An arginine, long and positively charged, sits in a loop just beyond a largely hydrophobic helix at this binding site. The target is a LacI/GalR-like sensor domain-containing protein from Thermotogaceae, and the binder is a 94-residue minibinder. Every structure and outcome here is computed, not measured.

Target sequence: MHADRVIEGLDASYVIVDNAGAIYEAVVYLKDRGHRKIGAIIGPNNIYTSKKRFEGFTKAIKDLNLETRKDWILRSEYSIDISRKVTKEMFNRTKDLPTALISFNNIMTIGVLEAFEDLGVKIPDDISLISFDDVPWHRFSKVPITSIEQPVEEMGIIAATILMDLLNSSKRENRKVVLKARLIERGSVSCLKN

Starting binder: MTYREALERFLARVEELRRQRVVVAYRLIVRLPDDPELREGYLVAVPDPDGSGYHLVPMLASGPEPLMDIDDDAEVVDATFLDEAELRERLRAL

A model of the two together, with the target as the first chain:
Amino acid sequence: MHADRVIEGLDASYVIVDNAGAIYEAVVYLKDRGHRKIGAIIGPNNIYTSKKRFEGFTKAIKDLNLETRKDWILRSEYSIDISRKVTKEMFNRTKDLPTALISFNNIMTIGVLEAFEDLGVKIPDDISLISFDDVPWHRFSKVPITSIEQPVEEMGIIAATILMDLLNSSKRENRKVVLKARLIERGSVSCLKN
Amino acid sequence: MTYREALERFLARVEELRRQRVVVAYRLIVRLPDDPELREGYLVAVPDPDGSGYHLVPMLASGPEPLMDIDDDAEVVDATFLDEAELRERLRAL
């Protein structure tokens, strides 16, 4: 039995982010800057947020009439080493490459950046990069990373409030709160409009 | 232990205490792959007032991940059952 399936099937309350919407908006951001060939570094299909982020990606590509390819969808298991390896493998091909990548979490972003360093690939000049998650080092990297910021503090406060309300109440109702993430524009995305 | 094993122990404890109609809380410290920052999470079962069942509240107190994201094989580096008073104290500190 998979633990995430057990929790999803139970009478539960939770706080989450609109993961599909957040990735959708990141693809819109890339399109607005002239990117048409877009790839992604994605997590496992059995993880809730990974599935939702990929749903948002594929929907945005379709809705905006953009291009992605199987070879530009890089699977990782939330592993720095796997992310580094699959990113290098994409670049070693002689085929057409995307102009932008969206990394679906900050850990995989580390692996992508290591691959770029290994290969001498420069952001944003050679390829643009957006990271899901905003972490302190994104501001201070050599090229600051355009990132999707989740409202972690607000999520924690709401979750604790929901639980305290349940502990204090004679009625039990599920509360499923969905918050929005925010795109933090930095320097890792080029504008291709000439 | 693994997150799957922790979840199974939590559910077993909930069933063990079913007739007592008490809050069951399980505080977990979880390691995610390649992430040096540990995650603090809670599995909480609040009994329904009529004794018919439980209302589950899975909560991650640190990091943006919902507990739904924690892989079955994720390492749980610490796991501690809390009573309701201990749970309430920790929630007020958040």

Each mutant carries replacements in the binder and is compared with the parent, the best design so far.

Problem: How does D34M/P58M/L91M, spanning a loop, the third strand and the second helix, compare with the starting binder?

Solution: It is predicted to be neutral, so the parent stays. Binder Asp34 hydrogen-bonds to the backbone of target Ile80, whereas Met34 lies against target Tyr78, Ser79 and Ile107. Met58 gives up the proline's contact with target Ile7, and Met91 keeps the leucine's partners, target Ala160, Leu163 and Met164. Gains and losses may cancel.

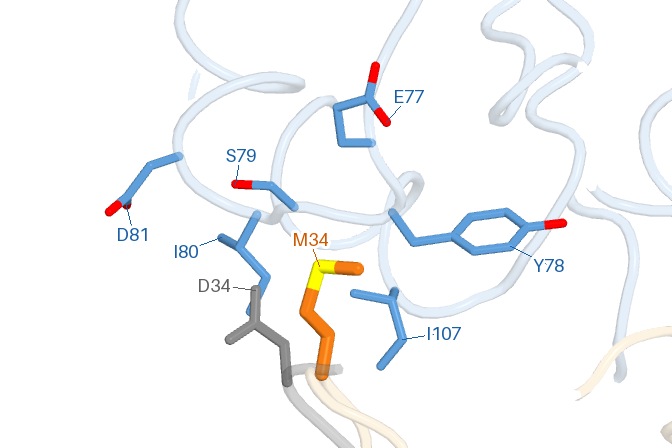
D34M near target Tyr78, Ser79, Ile80 and Ile107, with the old side chain gray, the new one orange and the target blue. Dashes in these pictures mark polar contacts in a single prediction; the text counts only contacts that most of the models share.

Problem: What does L56F do in the third strand?

Solution: The calculation shows no real change, and the parent is kept. Both side chains touch target Leu10. The mutant lacks the backbone hydrogen bonds to target Asp11 and Ser13, at no evident net cost.

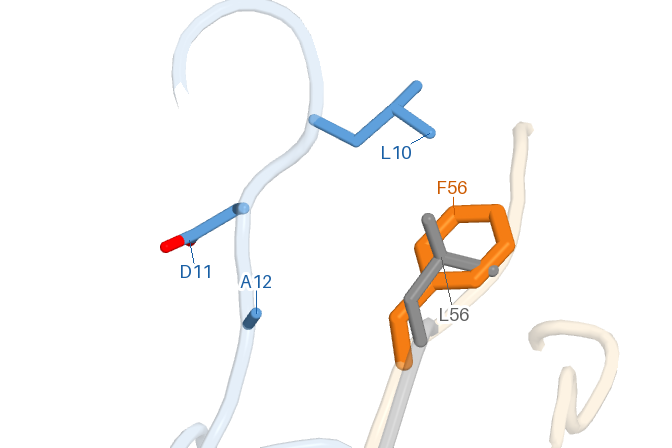
L56F beside target Leu10, Asp11 and Ala12.

Problem: What follows from trimming the neighboring residue with H55A?

Solution: The mutant comes out level with the parent and is not adopted. Binder His55 touches target Asp11, Leu166, Arg172 and Glu173 and hydrogen-bonds to Asn174; alanine reaches only Arg172. A well-connected residue can evidently be dispensable.

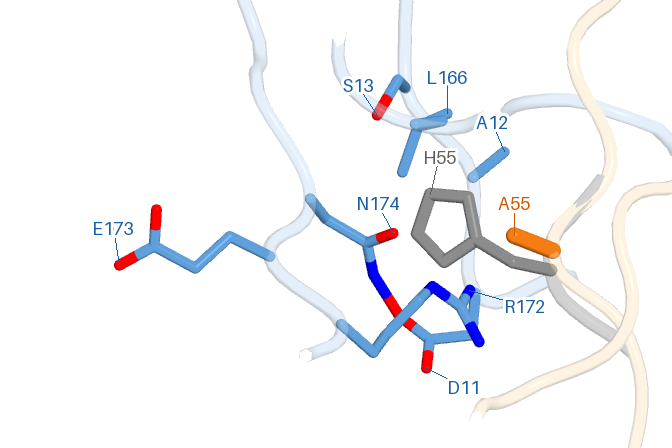
H55A with target Asp11, Leu166, Arg172 and Asn174.

Problem: How does P33E/G63K/L91I, with two new charges in loops, fare?

Solution: It is strongly disfavored by the calculation and dropped. In the parent, binder Pro33 and Gly63 only graze the target, while Leu91 rests on target Ala160, Leu163 and Met164. The mutant cannot be placed reliably. Altered loop shapes or a branched isoleucine in the helix could be responsible.

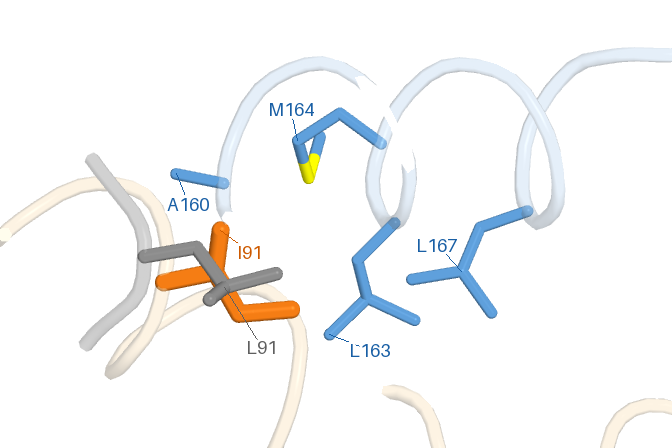
L91I with target Ala160, Leu163, Met164 and Leu167.

Problem: What is the effect of L7V/V46L/L56F, all hydrophobic exchanges?

Solution: It is predicted to stabilize the complex and becomes the parent. In the binder's second strand, Val46 hardly reaches the target, but the longer Leu46 settles against target Leu166, Leu167 and Arg172. Binder residue 7 moves from target Val6 to Ile7, and residue 56 from Leu10 to Val6. Better filling at 46 is a plausible cause, though this mutant does not isolate it.

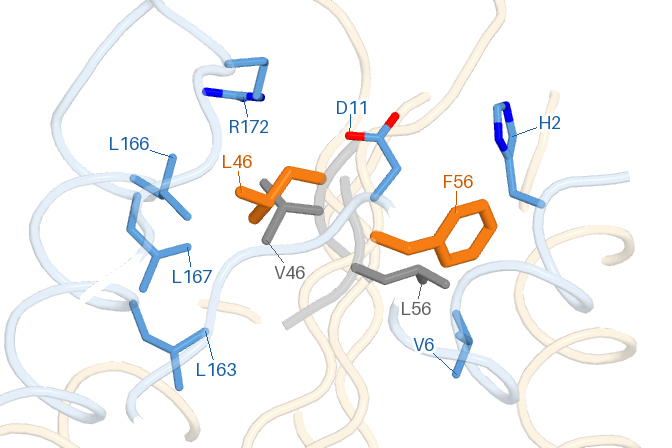
V46L and L56F with target Val6, Leu166, Leu167 and Arg172.

Problem: What happens with D69P in the loop after the third strand?

Solution: The replacement is computed to be highly unfavorable and is discarded. Binder Asp69 hydrogen-bonds to the backbone of target Tyr48 and Thr49 and to Thr49 itself. Proline, with no polar side chain, merely touches Tyr48, and binder Pro66 loses target Thr49 as well. The aspartate probably anchors this loop.

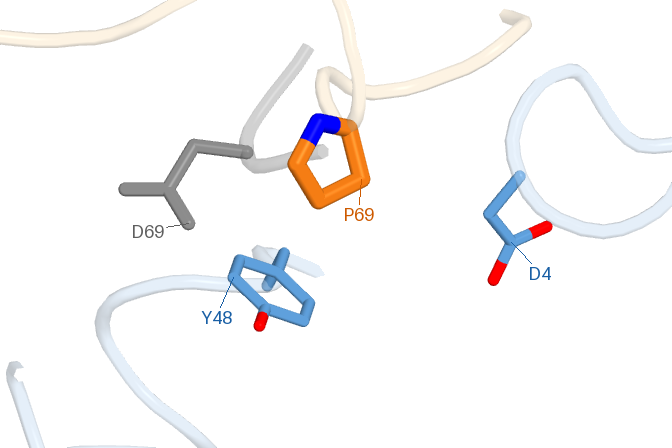
D69P near target Asp4 and Tyr48, with the old binder overlaid on the mutant's pose.

Problem: How does Y54S/D72L/L87Y, spread over a strand, a loop and a helix, perform?

Solution: It comes out far behind in the prediction, leaving the parent in place. Binder Tyr54 and Asp72 have no consistent target partner, while Leu87 meets target Leu167. No dependable pose emerges for the mutant. Tyrosine may crowd the helix, or the other replacements may disturb the binder's fold.

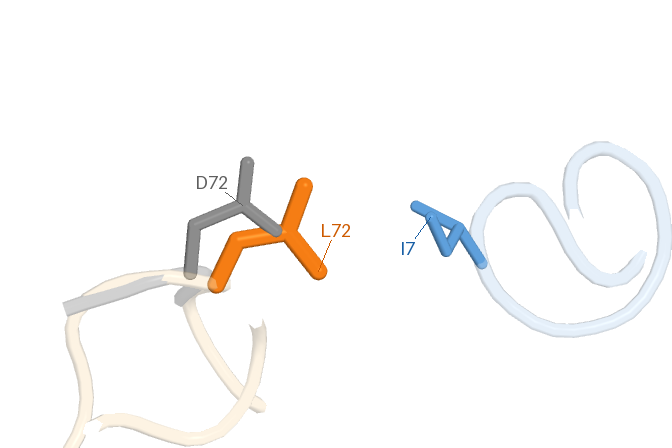
D72L near target Ile7, with the mutant overlaid on the parent's pose.

Problem: What does L46A do in the second strand?

Solution: It is predicted to be deleterious and is not kept. Alanine retains target Leu166 but loses Leu167 and Arg172. This single replacement suggests that the leucine's reach matters, probably because it covers both the target's helix and the arginine's nonpolar stem.

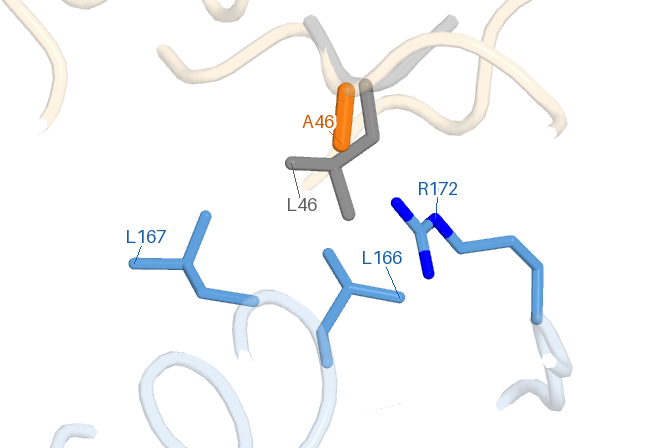
L46A facing target Leu166, Leu167 and Arg172.

Problem: How does Y3L, early in the first helix, affect the design?

Solution: The calculation favors it, and it becomes the parent. Neither side chain touches the target consistently, so direct contacts do not explain the gain. Binder Pro58, Leu67 and Met68 all pick up target Leu10, which hints at an indirect adjustment of the fit.

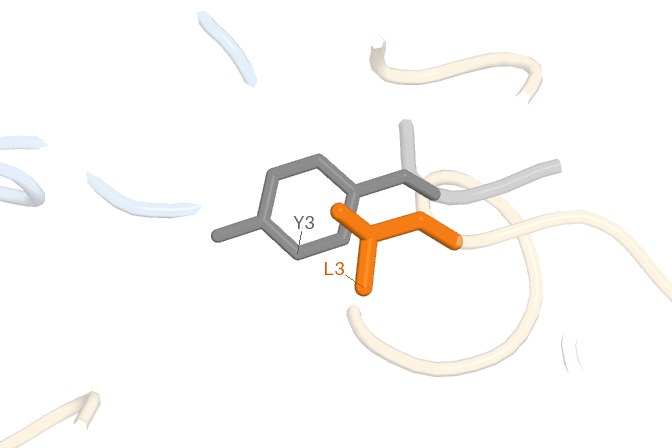
Y3L, with no target residue near enough to be drawn.

Problem: What results from M59T in the third strand?

Solution: It is predicted to destabilize the complex severely and is rejected. Binder Met59 spans target Ser13, Tyr14, Ala159 and Leu163, linking the target's strand region to its helix. Threonine just brushes Ala159, and neighboring contacts with target Leu10 and Leu166 vanish. A short, polar side chain probably leaves this space unfilled.

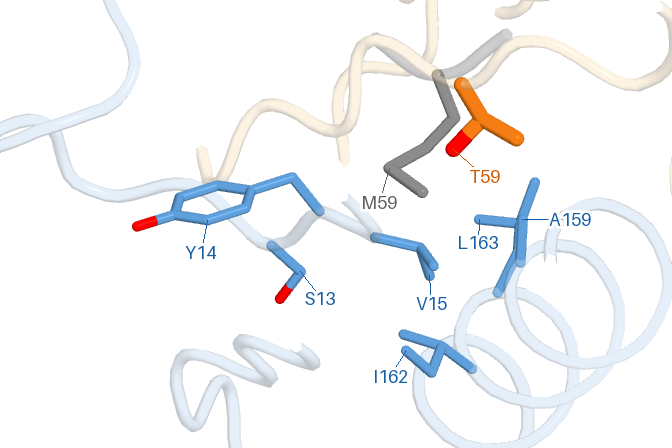
M59T among target Ser13, Tyr14, Ala159 and Leu163.

Problem: How does R4E/V7Y/A61S, in the first helix and a loop, compare?

Solution: The mutant is strongly disfavored by the calculation, so the parent stands. Binder Glu4 gains a hydrogen bond to the backbone of target Met1, but Tyr7 loses the valine's hold on target Val6 and Ile7. Ser61, like the alanine, makes only glancing contact, and binder Asp34 lets go of target Ile80. The ring at 7 may be too bulky, though blame cannot be assigned.

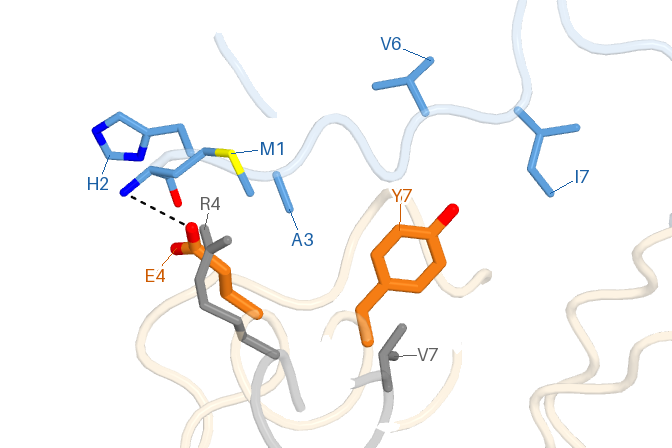
R4E and V7Y near target Met1, Val6 and Ile7.

Problem: Does removing a loop charge with D48S matter?

Solution: It is predicted to be neutral and is not carried forward. Binder Asp48 only skims target Arg172, and serine has no regular partner. Binder Leu67 and Met68 lose target Leu10, while Pro58 and Leu67 gain Ile7. Proximity to the arginine apparently earns the aspartate little.

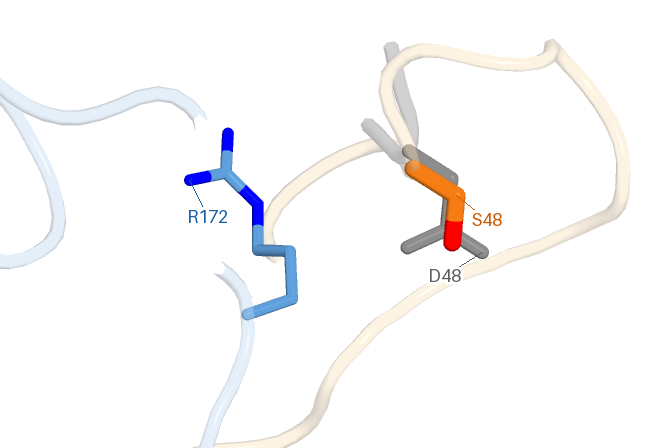
D48S beside target Arg172.

Problem: What does Y42W/P64E/M68E do across the second strand and a loop?

Solution: It is computed to be very unfavorable and is set aside. In the parent, binder Tyr42 meets target Leu163, Pro64 meets Gln150 and Val152, and Met68 meets Leu10, Asp11, Tyr14 and Tyr48. The mutant's placement is too uncertain to read. Glutamates may suit these largely nonpolar contacts poorly, but the tryptophan could also contribute.

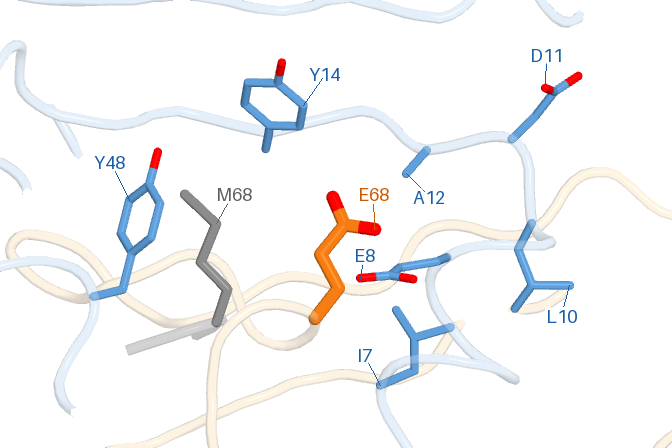
M68E with target Leu10, Asp11, Tyr14 and Tyr48.

Problem: How does V44K/F56Y/P58M, entirely within strands, fare?

Solution: It falls far behind in the prediction and is dropped. Binder Tyr56 and Met58 form backbone hydrogen bonds with target Ser13, but the pose moves, and contacts of other residues with target Val6, Ile80 and Leu167 are lost. Lys44 still touches target Leu163, putting a charge where valine offered a nonpolar surface. That mismatch may outweigh the new bonds.

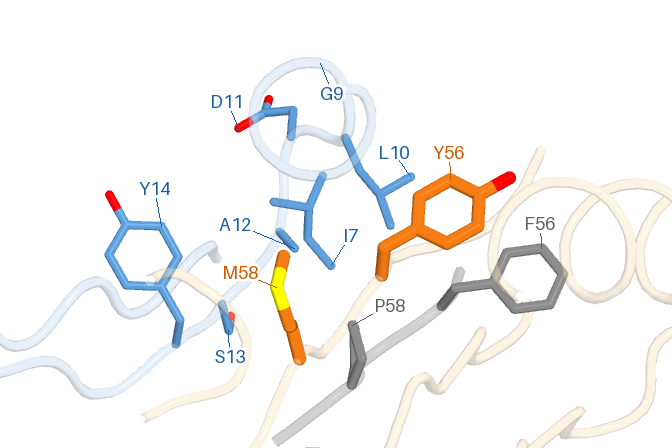
P58M and F56Y along target Ile7, Leu10, Ala12 and Ser13.

Problem: What comes of P47S/P64H/R88V, which removes two prolines and an arginine?

Solution: It is predicted to be strongly deleterious, and the parent remains. Binder Ser47 preserves the backbone hydrogen bond to target Arg172. Val88 keeps target Met164 but loses the arginine's hydrogen bonds to Asn168 and the Leu167 backbone. His64 trades target Val152 for Val135 as the binder shifts, bringing its Glu65 near the like-charged target Asp133. Lost bonds and repulsion may both count.

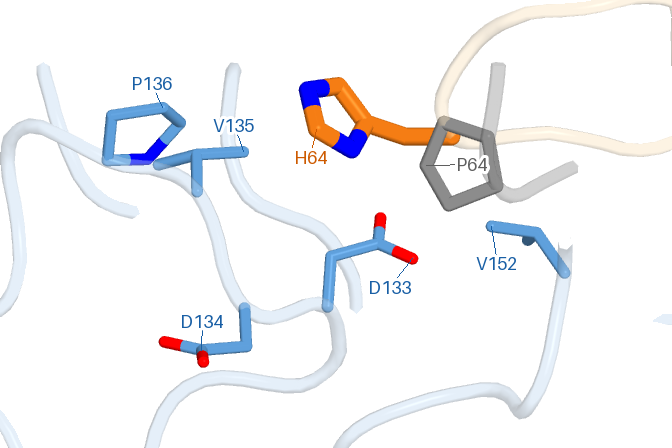
P64H near target Asp133, Val135 and Val152, with the old binder overlaid on the mutant's pose.

Problem: What is the outcome of L46V/F56I/M68E, in two strands and a loop?

Solution: The calculation disfavors it, and it is not retained. Binder Val46 loses target Leu167, while Ile56 gains Leu10. Glu68 touches target Ile7 instead of the methionine's Leu10, Asp11, Tyr14 and Tyr48. Reduced nonpolar coverage at 46 and 68 is a likely, though unseparated, cause.

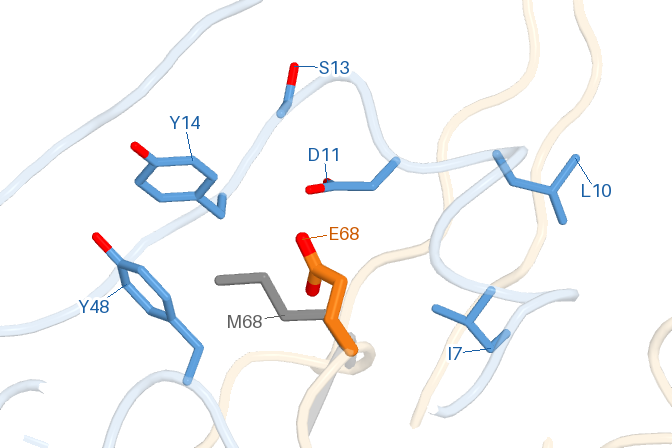
M68E with target Ile7, Leu10, Tyr14 and Tyr48.

Problem: How does L46A behave now that the parent carries Y3L?

Solution: It is predicted to destabilize the complex greatly and is discarded. Alanine again keeps only target Leu166. This time the binder also shifts, and its Leu11, Val57 and Pro58 lose target Val6, Leu166 and Leu10, respectively. Leu46 seems to help hold the whole pose.

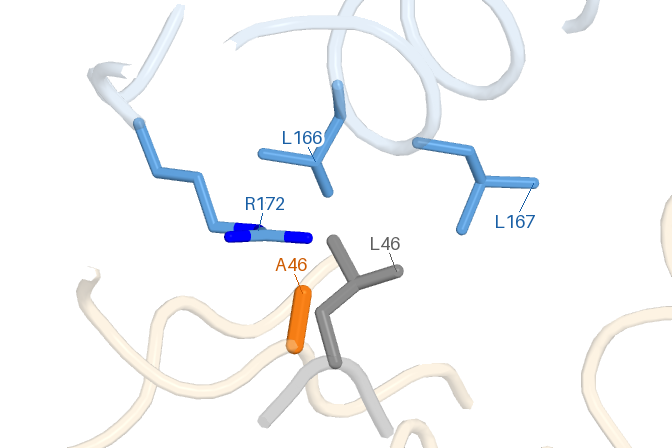
L46A against target Leu166, Leu167 and Arg172.

The best design carries Y3L/L7V/V46L/L56F. It comes out far ahead of the starting binder in the prediction, with a confidently modelled interface.

Final binder: MTLREAVERFLARVEELRRQRVVVAYRLIVRLPDDPELREGYLVALPDPDGSGYHFVPMLASGPEPLMDIDDDAEVVDATFLDEAELRERLRAL

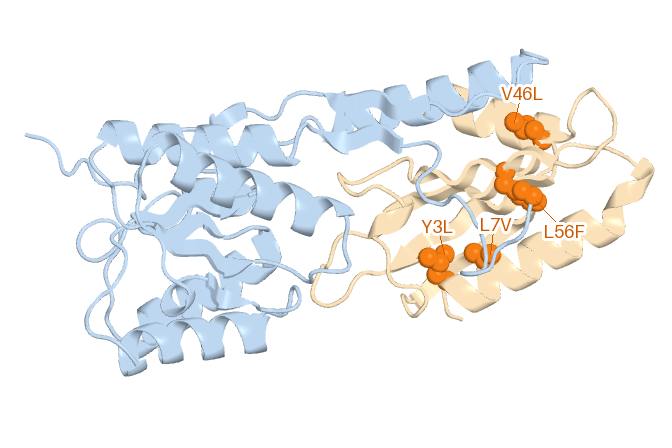
The whole final complex, with the target pale blue, the binder pale orange and the changed side chains as orange spheres.

The predictions favor hydrophobic coverage of the target helix bearing Ala159, Leu163, Leu166 and Leu167, together with polar anchoring nearby. Single replacements give the clearest evidence: binder position 46 wants leucine's reach toward target Leu167 and Arg172, position 59 a long nonpolar chain such as methionine, and position 69 an aspartate bonding to target Tyr48 and Thr49. Leucine is preferred to tyrosine at binder position 3, apparently indirectly.

Combined replacements suggest, less firmly, keeping the binder's Val7, Val44, Pro64, Met68, Leu87 and Arg88. Binder positions 48, 55 and 56 tolerate the single changes tried. The calculations argue against shortening 46 or 59, placing proline at 69, and probably against introducing charge at nonpolar contacts or accepting new hydrogen bonds at the price of the existing packing.